# Fitting a minibinder to a Marinococcus acetyltransferase

The binder covers a surface formed by a strand near the target's N-terminus, neighbouring strands and one side of a helix, where nonpolar side chains lie among acidic ones. The target is a putative acetyltransferase from Marinococcus, and the binder has 84 residues. Every structure and effect here comes from comparing computed predictions, not from measurement.

Target sequence: MTEQIILRPVAAEDEKDINILRRQPSVMHYALGLPSERRASNQSYIEGLTENDHVVVAEYDQHVVGIGSLEVLGGRLHYYGRTAMAVHDEFQNQGIGSLLLDQLLDIADNYLGLLRLELDVVEGNERAVQLYKNRGFETEGTLRKAHFARGSYYNVLVMGRLNTALFPED

Starting binder: MSYDEFIEELIERARRGEVDKEEIRRALEEQLARTEDEDDRLFLEINLRWLEGPRAARPFFAELNRRGIKIFDRAGFIPVPDRR

Predicted starting complex, target first:
């Protein structure tokens, strides 16, 4: 499966596949931090992206089946990014999340020089939490009942990652 | 001009609307004709095919992935004006 996965930048032509991806049950349940849909249907995800957004897609058989995003904050927070990922339900547990995250970490660490990355993850999403921990994210807090899906309220973990190579030693 | 300097300048001009698609293609083709480095050539080919769409660029991204090179290693890719 992963040998047929192609990682590339997002393109305007991906809009339909991205809309399908965002409506996958697990994505609707667990995907936090992606640019929110401002309209109920057919609004362009791509039109909402700016120069501060770095978006990679995972393509399989000419369709987008995964997306990872990095948003660089502005002004005094230009060293600070937020990441988010979503993978199509039928393609989960195949390492696609790791592939997407590693692309985002590379640009964050080696090209943008970001000191801090942050993400939100629904409490109980143990596979995602472990994926992030393996890449240097640590849980920094719990937002109580900060997510609503499938008629229920869920806690959200806030995880942060510091680029320790940029910290001066005390 | 190195590939990195070339592509960064071209990306900025494209973002500012200072070049159209055909001007971008011509600049990429001229740089490719002058480039011998295998990795530089791959990134130039990706940018050329990217002008036509993700389908045209797919084999080159597949090659980039196979070689373990991250897609954002070289200053990113030219934002594409309206392809249609």
């Amino acid at each position: 499966m992963t040998e047929q996965i192609i990682l590339r930048p997002v393109a305007a032509e991906d809009e339909k596949d991205i809309n399908i991806l965002r409506r996958q049950p697990s994505v609707m349940h667990y995907a936090l931090g992606l640019p929110s849909e401002r309209r109920a249907s057919n609004q362009s995800y791509i039109e909402g992206l700016t120069e501060n957004d770095h978006v990679v897609v995972a393509e399989y058989d000419q369709h987008v089946v995964g997306i990872g995003s990095l948003e660089v904050l502005g002004g005094r927070l230009h060293y600070y990014g937020r990441t988010a990922m979503a993978v199509h339900d039928e393609f989960q547990n195949q390492g696609i999340g790791s592939l997407l995250l590693d692309q985002l970490l590379d640009i964050a660490d080696n090209y943008l020089g970001l000191l801090r990355l942050e993400l939100d993850v629904v409490e109980g999403n143990e596979r995602a939490v472990q994926l992030y921990k393996n890449r240097g994210f640590e849980t920094e807090g719990t937002l109580r009942k900060a997510h609503f899906a499938r008629g229920s309220y869920y806690n959200v973990l806030v995880m942060g990652r510091l680029n320790t190579a940029l910290f001066p030693e005390d | 001009m190195s590939y990195d300097e070339f592509i960064e300048e071209l990306i900025e001009r494209a973002r500012r609307g200072e070049v159209d698609k055909e001007e971008i293609r011509r600049a990429l083709e001229e740089q490719l004709a002058r480039t011998e480095d295998e990795d530089d050539r791959l990134f130039l080919e990706i940018n050329l095919r990217w002008l036509e769409g993700p389908r045209a660029a797919r084999p080159f991204f597949a090659e980039l992935n196979r070689r373990g090179i991250k897609i954002f290693d070289r200053a990113g890719f030219i934002p594409v004006p309206d392809r249609r």

Each variant is built on the current lead, initially the starting binder, and compared with it.

## The fourth helix and the binder's strands

In which direction does R58P/F72M push predicted binding? Steeply downward. In the current lead, binder R58 lies against target I6 and forms a salt bridge with target E59, while binder F72 meets target V56 and I107. The variant cannot be placed reliably. Proline removes the charge and may disturb the fourth helix, but its effect cannot be separated from methionine's.

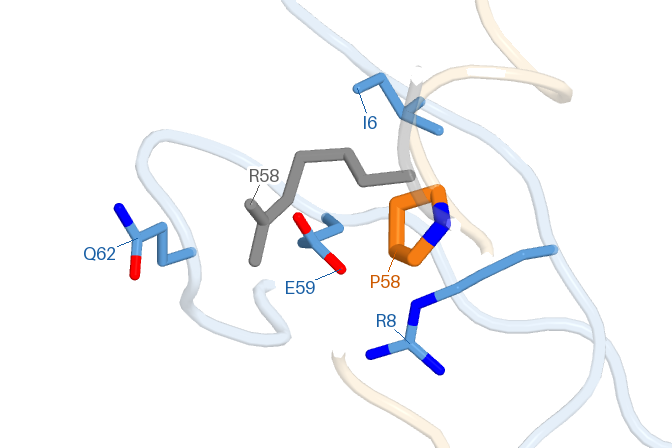
R58P laid onto the earlier pose near target I6, R8, E59 and Q62, with the old side chain gray, the new one orange and target residues blue. Throughout, dashed lines are the polar contacts of just the one model drawn; some don't hold up in repeat predictions, and the text doesn't count them.

Is R74K/P79R harmful or helpful to the modelled complex? Helpful, and this variant becomes the current lead. Binder position 74 has no lasting target contact either way. P79 has none either, but R79 reaches target Y111, plausibly because its long side chain can lie along the ring. Binder F72 also gains Y111, and binder D73 and I78 gain target P9, so the benefit may be spread out.

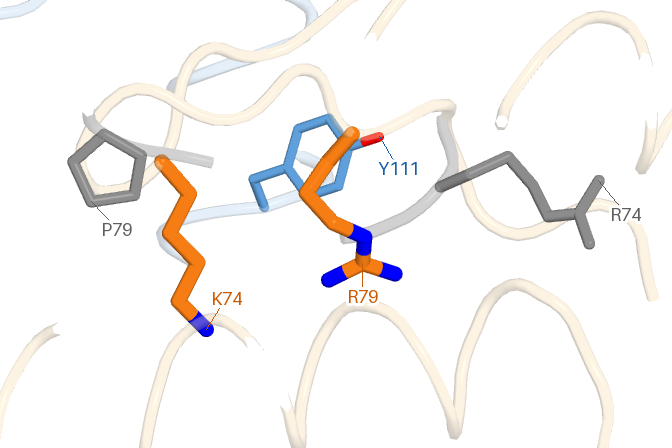
P79R and R74K with target Y111, the old binder laid onto the new pose.

How's predicted binding affected by I71V/D82R? It isn't, really, so the current lead stays. The shorter valine loses isoleucine's contact with target P9 but keeps the hydrogen bond to target Q103, which uses the binder's backbone. Neither residue at binder position 82 steadily engages the target.

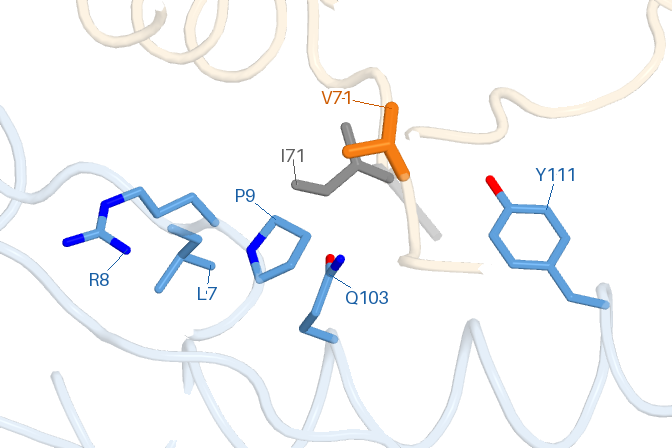
I71V among target L7, R8, P9, Q103 and Y111.

Weaker or stronger: the binder with N65I/D73A? Much weaker, by prediction. Binder N65 hydrogen-bonds to the backbone of target L7, and binder D73 rests on target P9. An isoleucine side chain cannot make that bond, which may matter, though the variant's placement is too uncertain to inspect.

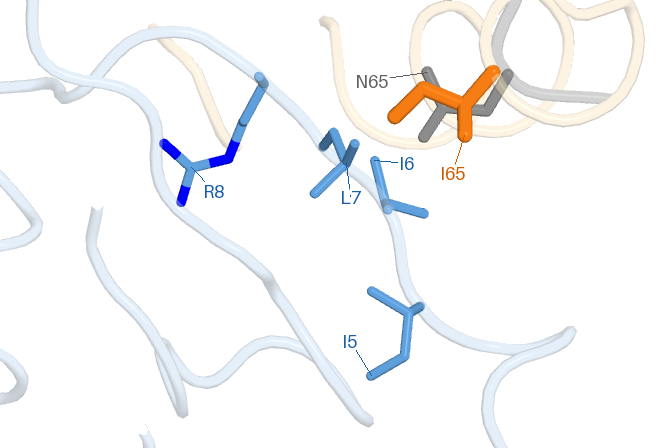
N65I laid onto the earlier pose beside target I5, I6, L7 and R8.

## Around target P9 and Y111

Which way does G53Y/R79L/V80W move computed binding? Far downward. Binder position 53 only grazes target E13, before and after. Binder R79's contact with target Y111 disappears, as does V80's faint one, and binder I78 leaves target P9. The added nonpolar bulk apparently finds no surface to cover.

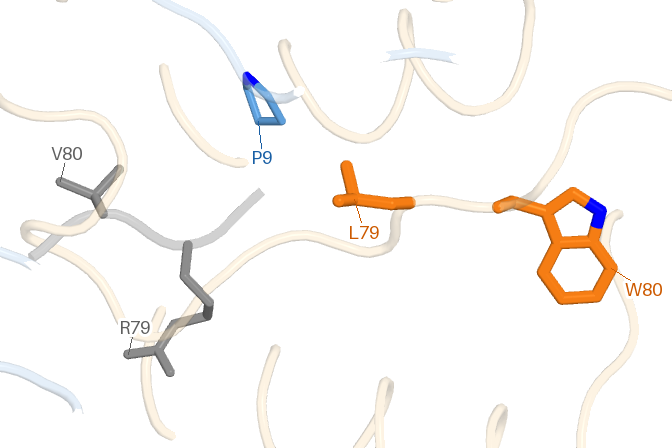
R79L and V80W with target P9, the old binder laid onto the new pose.

Does W50Y/P81K harm or help the predicted complex? It harms it greatly. Binder W50 spans target P9 and A11, whereas the smaller tyrosine reaches only P9. Binder P81 sits against target Y111, which lysine merely brushes. Either loss of packing could contribute.

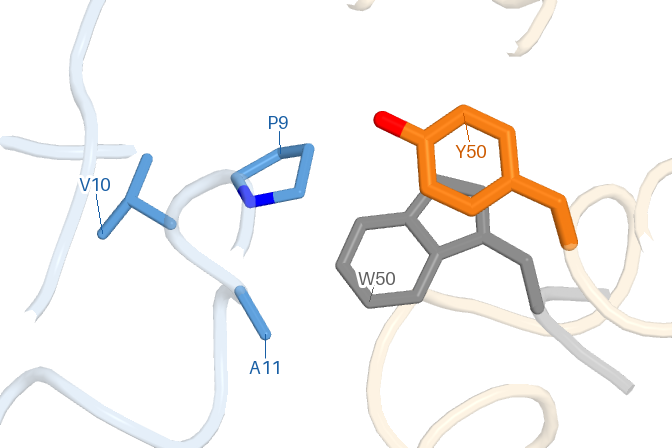
W50Y beside target P9, V10 and A11.

How's expected binding affected by R58E/F72S/D73A? Very negatively. The changes replace the binder's salt-bridge partner for target E59, its ring against target I107 and Y111, and one of its contacts with target P9. No dependable arrangement emerges. Repulsion between glutamates and lost nonpolar contact are both plausible causes.

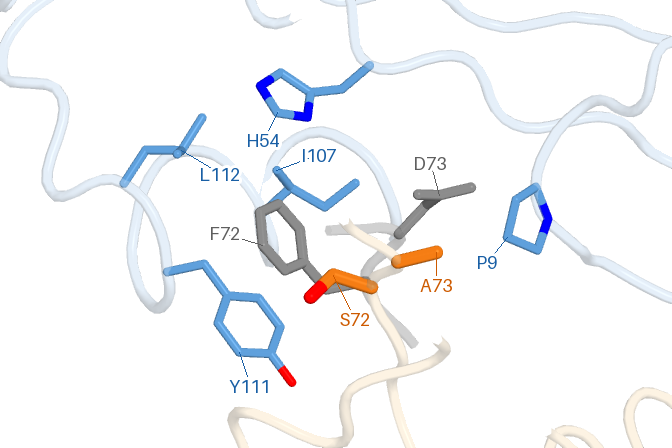
F72S and D73A laid onto the earlier pose near target P9, H54, I107 and Y111.

Is predicted binding weaker or stronger with I71V/P81L? Stronger, and both changes enter the current lead. Where proline meets only target Y111, binder L81 meets target D106, I107 and Y111. Valine again gives up target P9. Binder K70 gains a salt bridge to target D106, while binder R66 and the backbone of A62 hydrogen-bond to target Q4. Because I71V was part of a neutral pair earlier, leucine's reach across the helix is the likelier explanation, though it is never tested alone.

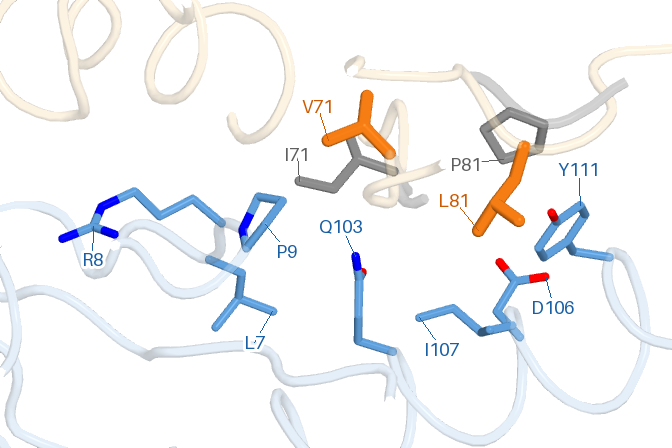
P81L and I71V with target P9, Q103, D106, I107 and Y111.

In which direction does F72I/D82P push modelled binding? Nowhere much, and neither change is kept. Isoleucine covers target I107 and Y111 as phenylalanine does, suggesting that this contact needs no aromatic ring. Binder P82 skims target N110 and Y111, where aspartate has no steady partner.

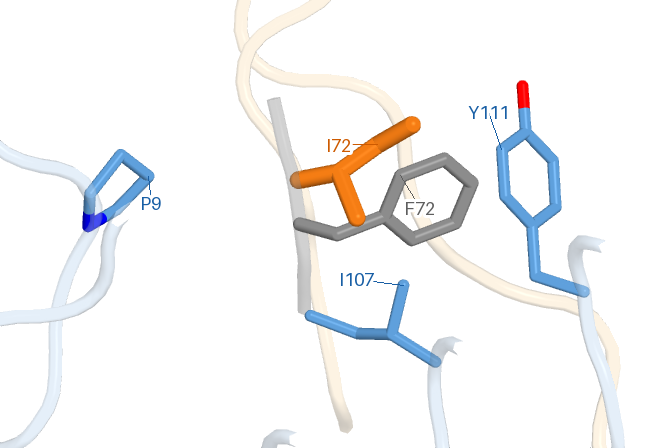
F72I near target P9, I107 and Y111.

## The target's first strand and its helix

Is A62S/V71T harmful or helpful to the computed complex? Very harmful. Binder position 62 stays against target I6 but loses its backbone bond to target Q4. Binder position 71 trades its bond to target Q103 for contact with Y111. The binder shifts, and its K70 loses the salt bridge to target D106. The new hydroxyls may favor a different, poorer seating.

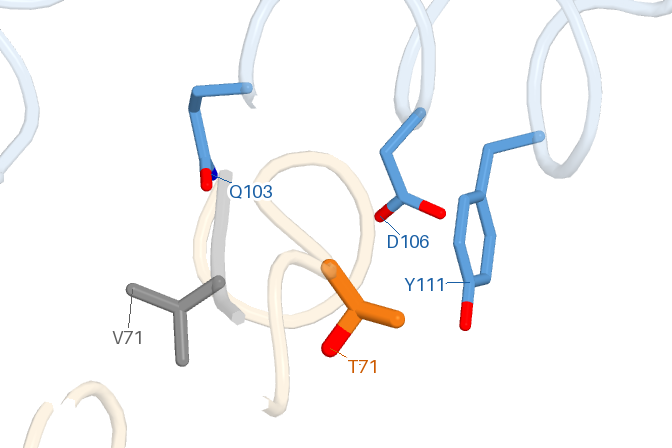
V71T with target Q103, D106 and Y111.

How's predicted binding affected by F61E/A62L/F72V? Negatively, by a wide margin, and the binder's position becomes uncertain. In the current lead, F61 covers target R8 and P9, A62 meets target Q4 and I6, and F72 meets target I107 and Y111. Losing two rings may strip away too much packing, though leucine could also crowd its site.

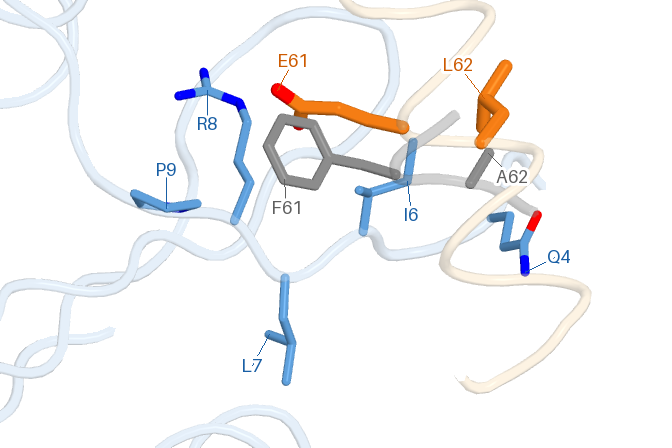
F61E and A62L along target Q4, I6, L7, R8 and P9.

Weaker or stronger: the binder with N65G/L81K? Weaker, in the prediction. Glycine loses asparagine's bond to the backbone of target L7 and its contact with target I6, only grazing target Q4. Lysine keeps target Y111 but gives up leucine's contacts with target D106 and I107. Both the strand and the helix seem less firmly held.

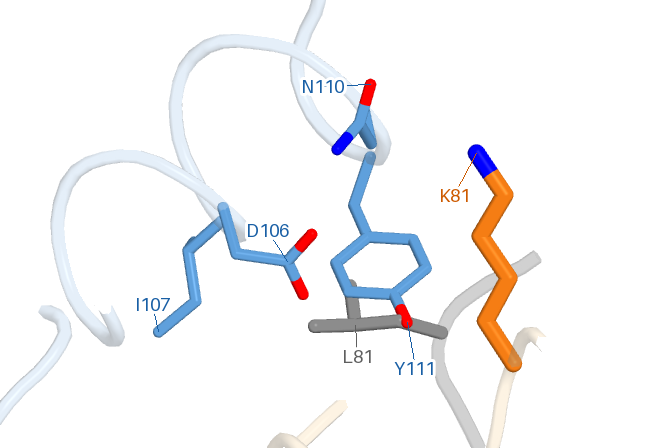
L81K beside target D106, I107, N110 and Y111.

Where does R58W/K74I send expected binding? Sharply downward, with no trustworthy placement. Binder R58 normally touches target I6 and Q62 and pairs with target E59, while binder K74 now leans on target Y111. Removing two positive charges probably suits this acidic surface poorly.

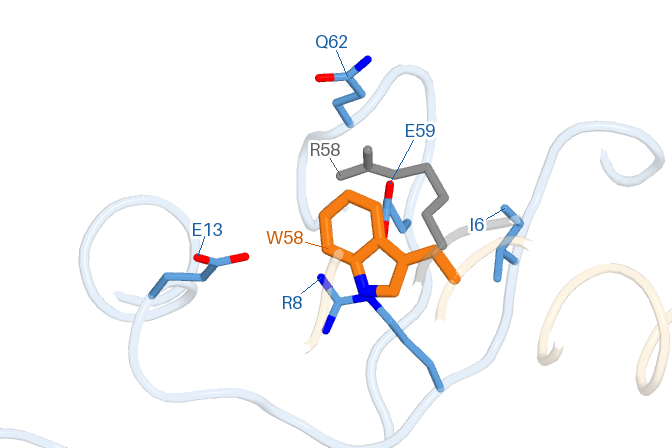
R58W near target I6, R8, E13, E59 and Q62.

Does A62V/L81A help or harm the modelled complex? It harms it. Valine retains target I6, but the backbone bond to target Q4 goes. Alanine hardly reaches target D106 and loses target I107 and Y111 altogether. This fits a need for nonpolar reach at binder position 81, although valine may share the blame.

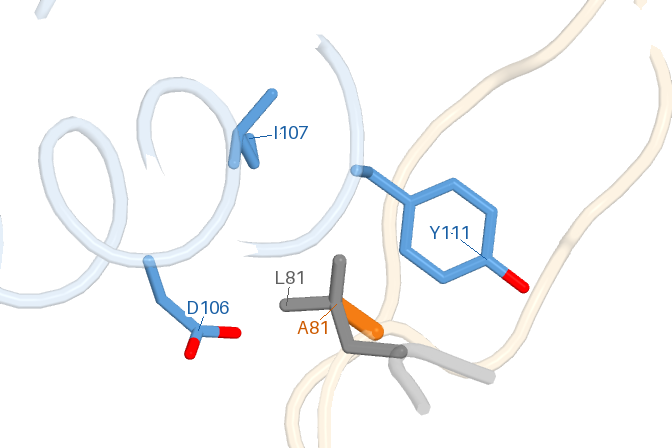
L81A with target D106, I107 and Y111.

## The loops around the site

How's computed binding affected by A62E/F72R/D82R? Positively, and all three changes join the current lead. Binder position 72 leaves target I107 and Y111, and the arginine hydrogen-bonds to target H54 and the backbone of target T50, E51 and D53. Its several donors suit a cluster of backbone carbonyls. Binder E62 keeps target I6 but sits near the like charge of target E3, and binder R82 just brushes target Y111. The new hydrogen bonds are an appealing explanation, but no variant isolates them.

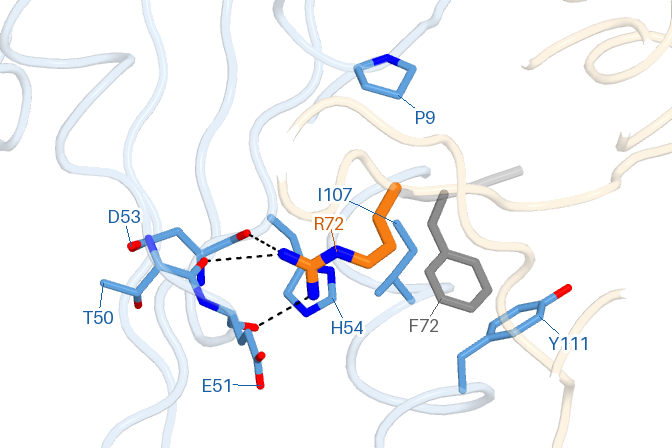
F72R with target T50, E51, D53, H54, I107 and Y111.

Is the binder expected to hold more weakly or more strongly with G53P/E62D? Far more weakly, and it cannot be reliably positioned. Binder G53 scarcely meets target E13, so proline may act by restricting the loop's shape. Aspartate keeps the charge of binder E62, which lies near target E3, while offering less length to cover target I6. Either could matter.

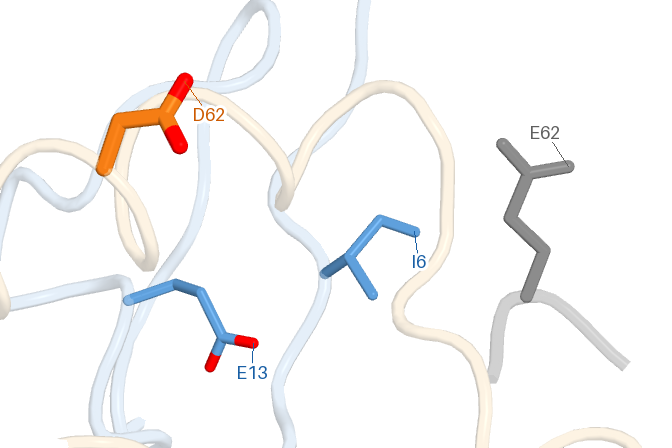
E62D laid onto the earlier pose with target I6 and E13.

In which direction does P54D/R84F push predicted binding? Downward. Binder P54 touches target R8, A11 and E13; aspartate gains a salt bridge to R8 but approaches the negative charges of target E13 and D14. Binder F84 spreads onto target D109, G113 and L166, yet loses arginine's contact with target L112 and its bond to the backbone of target Y111. Repulsion and lost bonding may outweigh the new contacts.

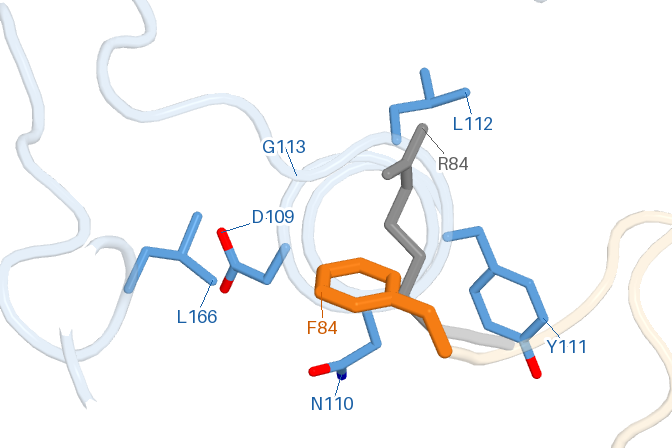
R84F among target D109, N110, Y111, L112, G113 and L166.

## The whole interface

The best design overall carries A62E/I71V/F72R/R74K/P79R/P81L/D82R. It is predicted to bind far better than the starting binder, with a confidently modelled interface.

Final binder: MSYDEFIEELIERARRGEVDKEEIRRALEEQLARTEDEDDRLFLEINLRWLEGPRAARPFFEELNRRGIKVRDKAGFIRVLRRR

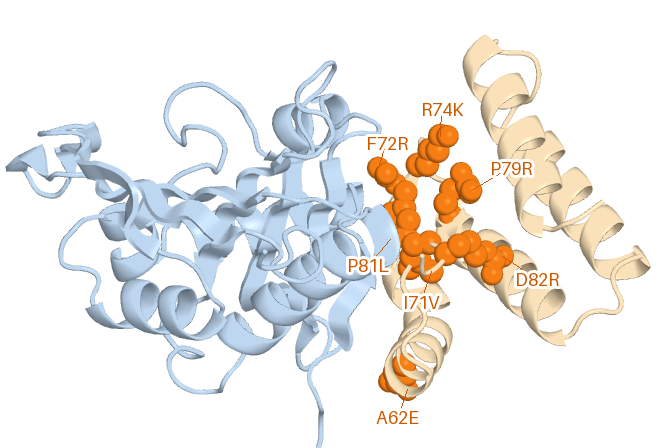
The final complex, with the target pale blue, the binder pale orange and side chains that differ from the start as orange spheres.

What, then, does this target want? Along its first strand, the predictions favor large rings at binder W50 and F61 over target P9, and a side-chain hydrogen bond from binder N65 to the backbone of target L7. On its helix, they favor a nonpolar residue with reach, binder L81, across target I107 and Y111.

Around these patches they favor positive side chains: binder R58 pairs with target E3 and E59, binder K70 and R83 with target D106, and binder R15 and K74 with target E51. Binder position 72 can hold phenylalanine or isoleucine against the helix, but the best design uses arginine to bond with target backbone, as it also does at binder position 84.

The predictions disfavor variants that remove the binder's charge at 58, replace its asparagine at 65, shrink its side chains at 50, 61 or 81, put proline at 53, or add an acid at 54 near target E13 and D14. Since every variant combines changes, each of these preferences remains an inference.